The target is peptidyl-prolyl cis-trans isomerase.

Target sequence: MTELIIEDINLGTGDEAKAGQEVTVHYTGWLLDGGQKFDSSKDRNQSFSFPLGAGHVIKGWDQGVQGMKVGGVRKLTIPANLGYGARGAGGVIPPNATLVFEVELLAVN

Starting nanobody, numbered sequentially along the chain: QLQLVESGGGLVQAGGSMRLSCAASRNLFIVEAGWHRQAPGKQRELVAKIDALGTDYADSVKGRFTISRDNTKNTVYLQMNSLKVEDTAVYYCAAHVILQRRTYWGQGTQVTVSS

Predicted complex (target, then binder):
């Protein structure tokens, strides 16, 4: 697959995330193949902030978080070309992996 | 956002040993960490790296240097044995965090090997 799949689990009621803003999220990520969880900000009890649309995160996130509203939860299915590609990541993400995330938008600044 | 802080550098006699440490300021999931060095007038070069698949070393340090990682302390180590004058350089810690497309770098720590 080569396209991002976006599914709103819960729609938020707060401010909308737009490119150029700093966003704060909680997330959990899995490998689609086999369902292995590889990371969660909730396991560290530590939210994650980044400048949206700035290329600081994988492409699937820069595309998939835009348009979320604070309080919302979105499921992102991210093909490898919008994730870690053929290279993968340090043995944690295999080559050509499709990733699944649940992302909760906590704040927009 | 993430700071990497190197420590353990300084002056050491040739043939001696030194251990460098790199502590991460936040508990983020680091998928790959490593040490690079830059000698005066030379380009920065990879010395050692560690990830879930294992370790990798520059040929010039194989058998003398060992990279290791303590995830409970968010710290990466470089044990340097049998040091040579040619190992004199500023040593930089580097880390790649899950999701993020950038490499984080420390400010460096000087290692000076005297004859």
């Amino acid at each position: 697959m080569t396209e991002l799949i976006i599914e709103d689990i819960n729609l938020g009621t707060g401010d909308e995330a737009k490119a150029g803003q700093e966003v704060t999220v909680h997330y959990t990520g899995w490998l689609l193949d086999g369902g292995q969880k590889f990371d969660s900000s909730k396991d560290r009890n530590q939210s994650f902030s980044f400048p949206l649309g700035a290329g600081h995160v994988i492409k699937g996130w820069d595309q998939g978080v835009q348009g979320m509203k604070v309080g919302g939860v979105r499921k992102l299915t991210i093909p490898a070309n919008l994730g870690y590609g053929a290279r993968g990541a340090g043995g944690v993400i295999p080559p050509n992996a499709t990733l699944v995330f649940e992302v909760e938008l906590l704040a927009v600044n | 956002q993430l700071q990497l802080v190197e420590s353990g550098g300084g002056l050491v006699q040739a043939g001696g040993s030194m251990r460098l440490s790199c502590a991460a300021s936040r508990n983020l999931f680091i998928v790959e960490a490593g040490w690079h060095r830059q000698a005066p007038g030379k380009q920065r070069e990879l010395v050692a790296k560690i990830d879930a698949l294992g370790t990798d070393y520059a040929d010039s340090v194989k058998g003398r240097f060992t990279i290791s990682r303590d995830n409970t302390k968010n710290t990466v180590y470089l044990q340097m044995n049998s040091l040579k004058v040619e190992d004199t350089a500023v040593y930089y810690c580097a880390a790649h965090v899950i999701l993020q497309r950038r490499t984080y770098w420390g400010q460096g720590t000087q290692v000076t090997v005297s004859s």

All structures, and all effects of mutations on binding, are computed rather than measured.

## Trial 1: Position 28

The L28->D variant is predicted to perform better than the starting sequence. In CDR1, leucine only grazes the target's R44 and Q46, whereas aspartate hydrogen-bonds to Q46. A polar side chain probably suits this polar loop better. The variant becomes the parent sequence for further mutations.

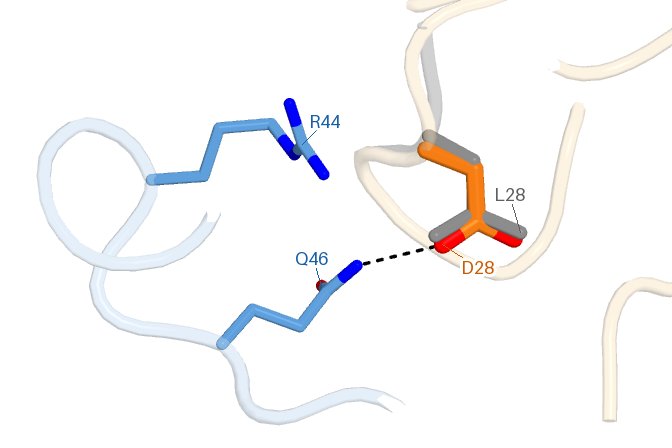
L28->D beside target R44 and Q46, with the old side chain gray, the new one orange and target residues blue. Each close-up shows one of several predicted models, with close polar atoms joined by dashes; the text goes by what most predictions agree on, which may be fewer bonds.

## Trial 2: Positions 26, 27, 51 and 53

R26->L, N27->P, D51->N and L53->H: a far worse predicted binder. The original residues touch the target's R44, Q46, G90 and G91, but the variant cannot be placed reliably. Proline may disrupt the backbone hydrogen bonds of binder position 27, though no mutation can be singled out. The parent sequence stays.

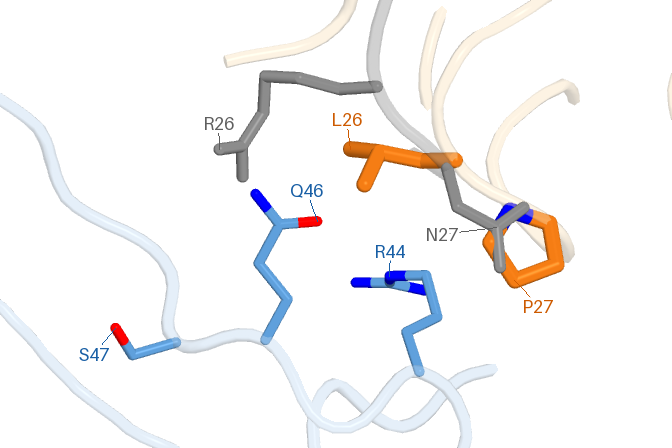
N27->P and R26->L near target R44, Q46 and S47.

## Trial 3: Position 98

Once I98->F is made, the modelled interaction is severely undermined. This CDR3 isoleucine rests against the target's F38 and I93, and phenylalanine adds D39, Y84 and F101. More contact need not mean a better fit: the rigid ring may be too bulky here, and the binder's V31 loses touch with target V92. The mutation is dropped.

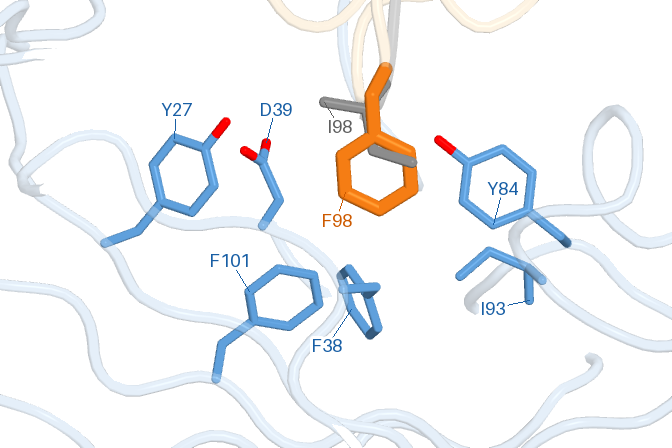
I98->F among target Y27, F38, D39, Y84, I93 and F101.

## Trial 4: Positions 51, 52, 98 and 100

The variant with D51->N, A52->N, I98->L and Q100->E is predicted to outperform the parent sequence. In CDR2, N51 stays against target G90, while N52 keeps a backbone hydrogen bond to G90 and newly reaches V92. In CDR3, E100 still meets target F48. L98 trades target I93 for D39, Y84 and V92, and its backbone takes over a hydrogen bond to Y84 from the neighbouring L99.

Leucine's shape may suit this largely hydrophobic surface, but its contribution is not isolated. All four mutations are carried forward.

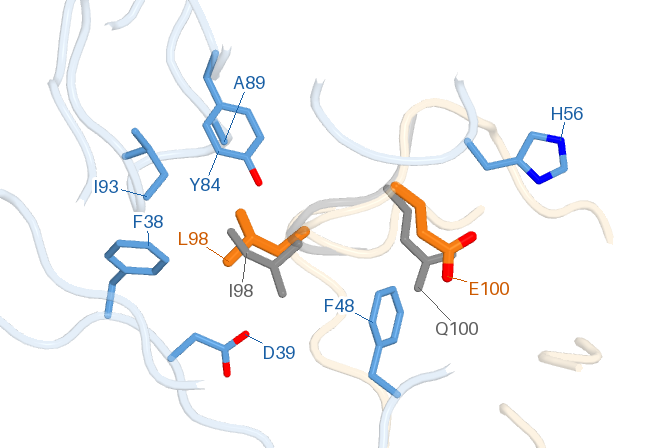
I98->L and Q100->E with target residues including F38, D39, F48 and Y84.

## Trial 5: Position 101

R101->I: essentially no change in predicted binding. Isoleucine keeps the backbone hydrogen bond to target H56 and lies along H56, V57 and I58. It loses both the contact and the charge repulsion with target K59, effects that may cancel. The parent sequence keeps arginine.

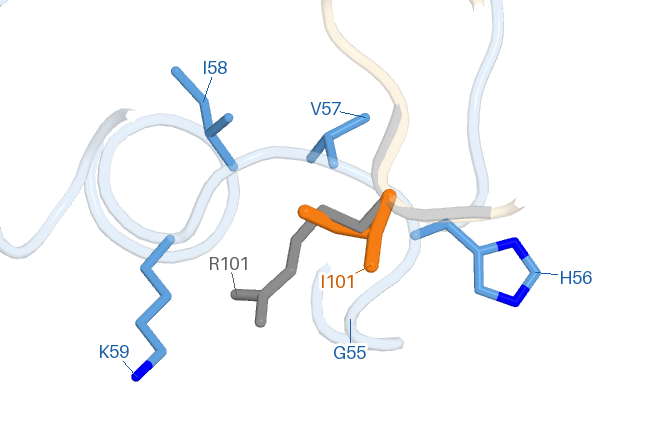
R101->I along target G55 to K59.

## Trial 6: Positions 26, 29, 52 and 98

Once R26->K, F29->G, N52->I and L98->Y are made, the computed interaction is greatly weakened. No dependable binding geometry emerges, so explanations are tentative. Glycine removes the ring that lay against target D39 and V92, and tyrosine may crowd position 98, as suspected for phenylalanine. None is kept.

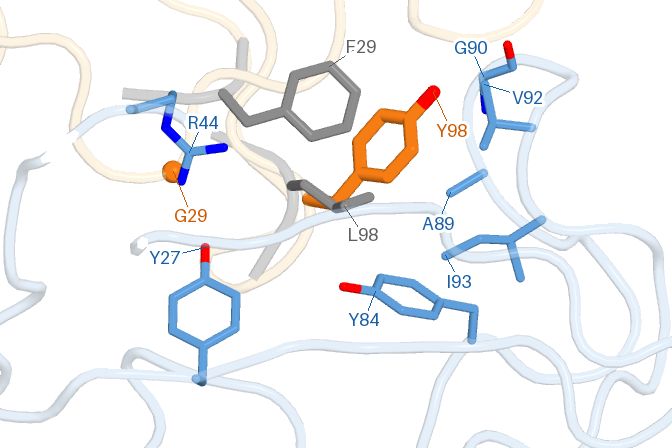
L98->Y and F29->G with target residues including Y27, R44, Y84 and V92.

## Trial 7: Positions 27, 28, 29 and 53

The N27->I, D28->S, F29->A and L53->F variant is predicted to perform far worse than the parent sequence. F53 preserves contact with target G90 and G91, but the new CDR1 residues only brush the surface, and that loop's hydrogen bonds to target R44, Q46 and S47 disappear. A loosened CDR1 is the likely cause, and the set is discarded.

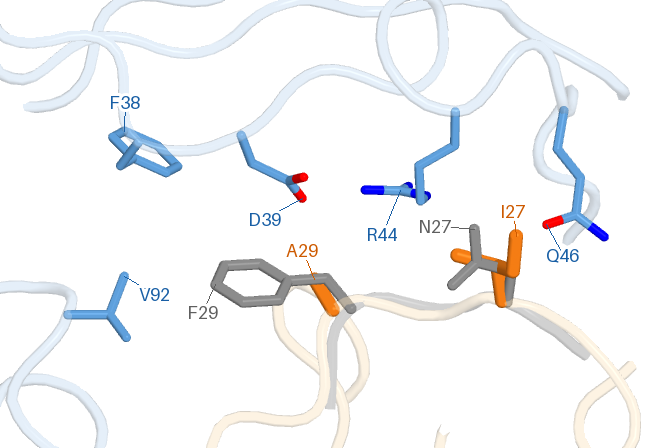
N27->I and F29->A near target F38, D39, R44, Q46 and V92.

## Trial 8: Positions 26, 27, 31 and 52

R26->G, N27->H, V31->Y and N52->T: a worse predicted binder. G26 and H27 lose their hold on target R44, Q46 and S47, while Y31 and T52 both give up target V92. Threonine adds a hydrogen bond to the backbone of target G90, apparently too little to compensate. The parent sequence stands.

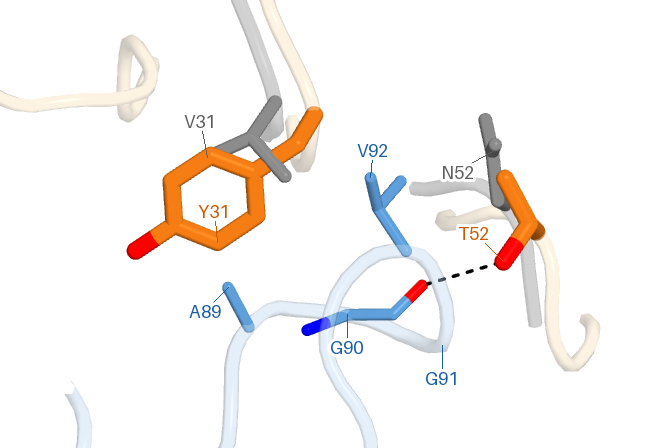
V31->Y and N52->T beside target A89 to V92.

## Trial 9: Positions 26, 27, 52 and 100

With R26->Y, N27->D, N52->D and E100->D, the modelled interaction is badly undermined. Y26 and D27 lose hydrogen bonds to target S47 and Q46 respectively, and D52 slips off target V92. D100, a carbon shorter than glutamate, no longer reaches target F48. These scattered losses probably add up, and the mutations are dropped.

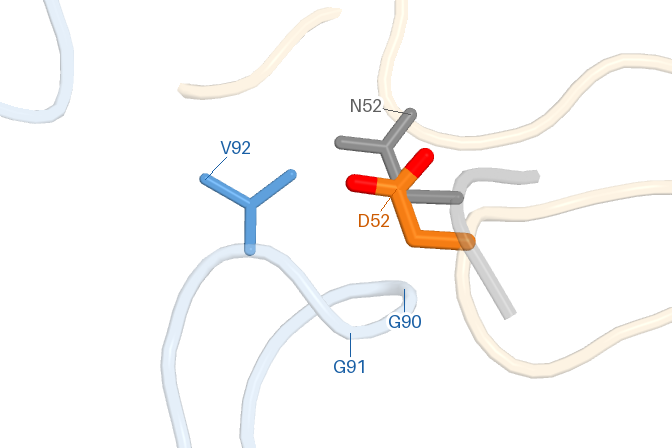
N52->D beside target G90, G91 and V92.

## Trial 10: Positions 26, 51, 53 and 98

The variant carrying R26->T, N51->L, L53->T and L98->Y is expected to bind far less well than the parent sequence. Its placement is too uncertain to show what becomes of the contacts with target Q46, Y84 and G90. An aromatic residue at binder position 98 again accompanies a large decline, although the other mutations may contribute. Nothing is carried forward.

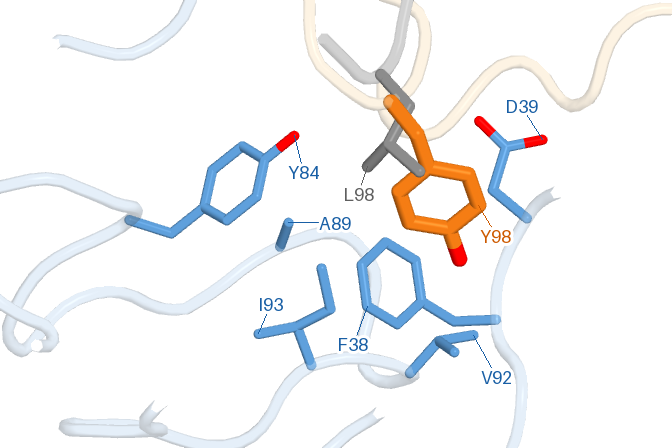
L98->Y among target F38, D39, Y84, A89, V92 and I93.

## Trial 11: Positions 27, 28, 29 and 99

N27->F, D28->S, F29->I and L99->P: a much poorer predicted binder. L99 sits in an aromatic pocket formed by the target's Y27, F48, W61 and F101. Proline falls short of F101 and loses the backbone hydrogen bond to target I58, though it gains one to Y84. In CDR1, S28 lets go of target Q46, and I29 of V92. An underfilled pocket and a looser loop may both matter. The parent sequence remains.

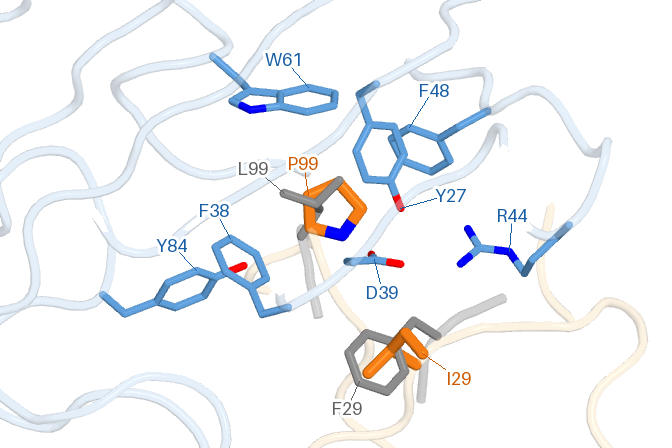
L99->P and F29->I with target residues including Y27, D39, F48 and W61.

## Trial 12: Positions 29, 33, 97 and 101

Once F29->I, A33->M, V97->P and R101->Q are made, the predicted interaction is strengthened. I29 keeps target D39 but loses V92. Q101 holds the backbone bond to target H56 without placing a positive charge near K59. Binder positions 33 and 97 make no lasting target contact before or after, so any effect is presumably indirect, perhaps through proline stiffening CDR3.

Elsewhere, D28 gains a salt bridge with target R44 and L98 reaches target I93, while the binder's N27 and L99 lose their backbone hydrogen bonds. No single mutation can be credited, and all four enter the parent sequence.

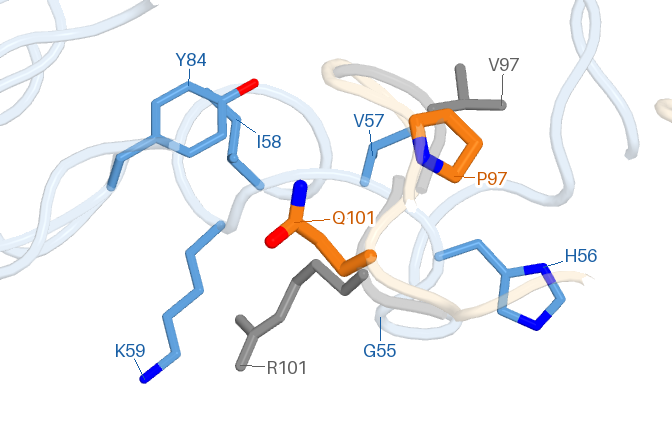
R101->Q and V97->P with target G55 to K59 and Y84.

## Trial 13: Position 99

The L99->F variant performs far worse than the parent sequence in the prediction. Phenylalanine retains target Y27 and F48 and picks up D39, but loses W61 and F101, suggesting that the ring cannot settle where leucine does. The salt bridge from D28 to target R44 also breaks. Leucine stays.

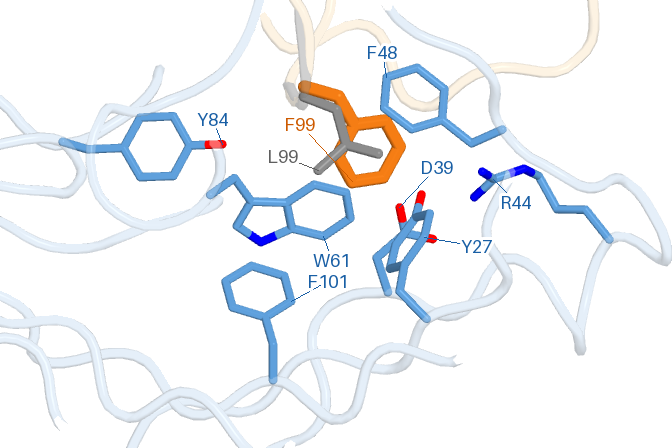
L99->F with target residues including Y27, D39, F48, W61 and F101.

## Trial 14: Positions 27, 29, 31 and 99

N27->Y, I29->Y, V31->N and L99->I: a far weaker modelled binder. Binder position 27 still only skims the surface, Y29 gains target V92 as N31 loses it, and I99 touches the same pocket residues as leucine. The binder also loses the salt bridge to target R44 and L98's contact with I93, but the contacts only partly explain so large a drop. The set is not kept.

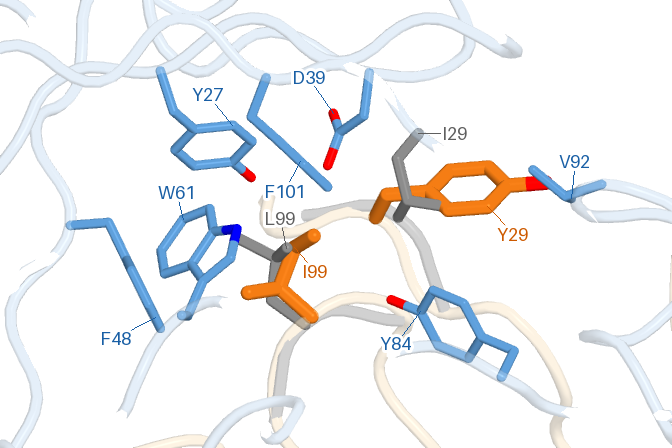
L99->I and I29->Y with target residues including Y27, F48, W61, V92 and F101.

## Trial 15: Position 29

After I29->R, the computed interaction is about as strong as in the parent sequence. Arginine keeps target D39, reaches V92 and hydrogen-bonds to the backbone of F38. The cost of ordering and desolvating a long, charged side chain may offset these gains. Isoleucine is retained.

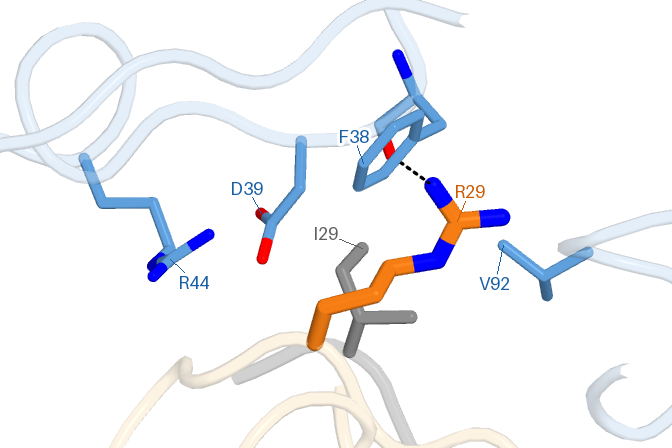
I29->R near target F38, D39, R44 and V92.

## Trial 16: Position 28

The D28->Q variant is predicted to perform on par with the parent sequence. Neutral glutamine gives up the salt bridge to target R44, but the binder's N27 regains a backbone hydrogen bond to that residue, which may compensate. Aspartate stays.

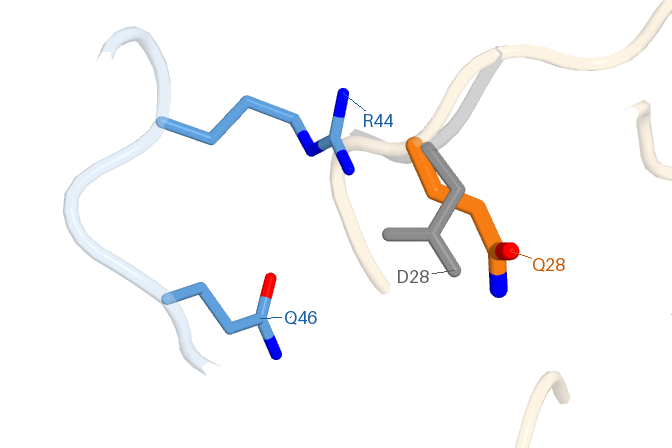
D28->Q beside target R44 and Q46.

## What the target wants

The best design comes from trial 12, includes the mutations of trials 1 and 4, and is predicted to bind far better than the start, with a confidently modelled interface.

Final sequence: QLQLVESGGGLVQAGGSMRLSCAASRNDIIVEMGWHRQAPGKQRELVAKINNLGTDYADSVKGRFTISRDNTKNTVYLQMNSLKVEDTAVYYCAAHPLLEQRTYWGQGTQVTVSS

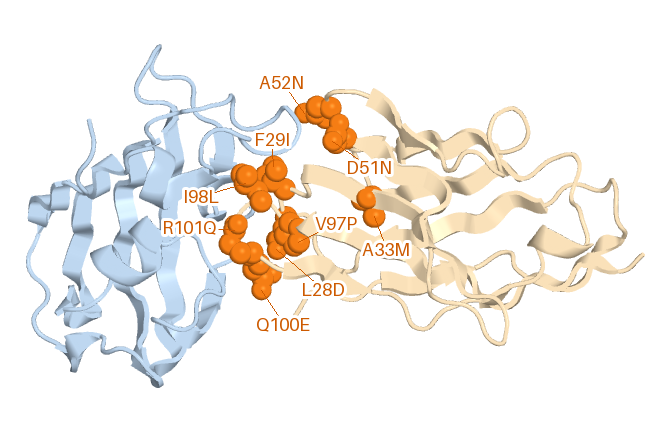
The final complex, with the target pale blue, the binder pale orange and side chains that differ from the start as orange spheres.

The predictions favor two CDR3 leucines at the core: L99 in the target's pocket of Y27, F48, W61 and F101, and L98 against target F38, Y84, V92 and I93. Beside them, binder position 100 appears to need enough length to reach target F48. Position 101 bonds through its backbone and accepts arginine, isoleucine or glutamine.

Around this core, the favored design sets V31, N51, N52 and L53 against the target's A89 to V92 loop. Binder position 28 prefers a polar residue, aspartate or glutamine, near target R44, while position 29 accepts isoleucine or arginine.

The predictions argue most directly against phenylalanine at binder positions 98 and 99. Combined mutations also suggest avoiding tyrosine at 98, proline or isoleucine at 99, and changes that strip CDR1 of its polar contacts.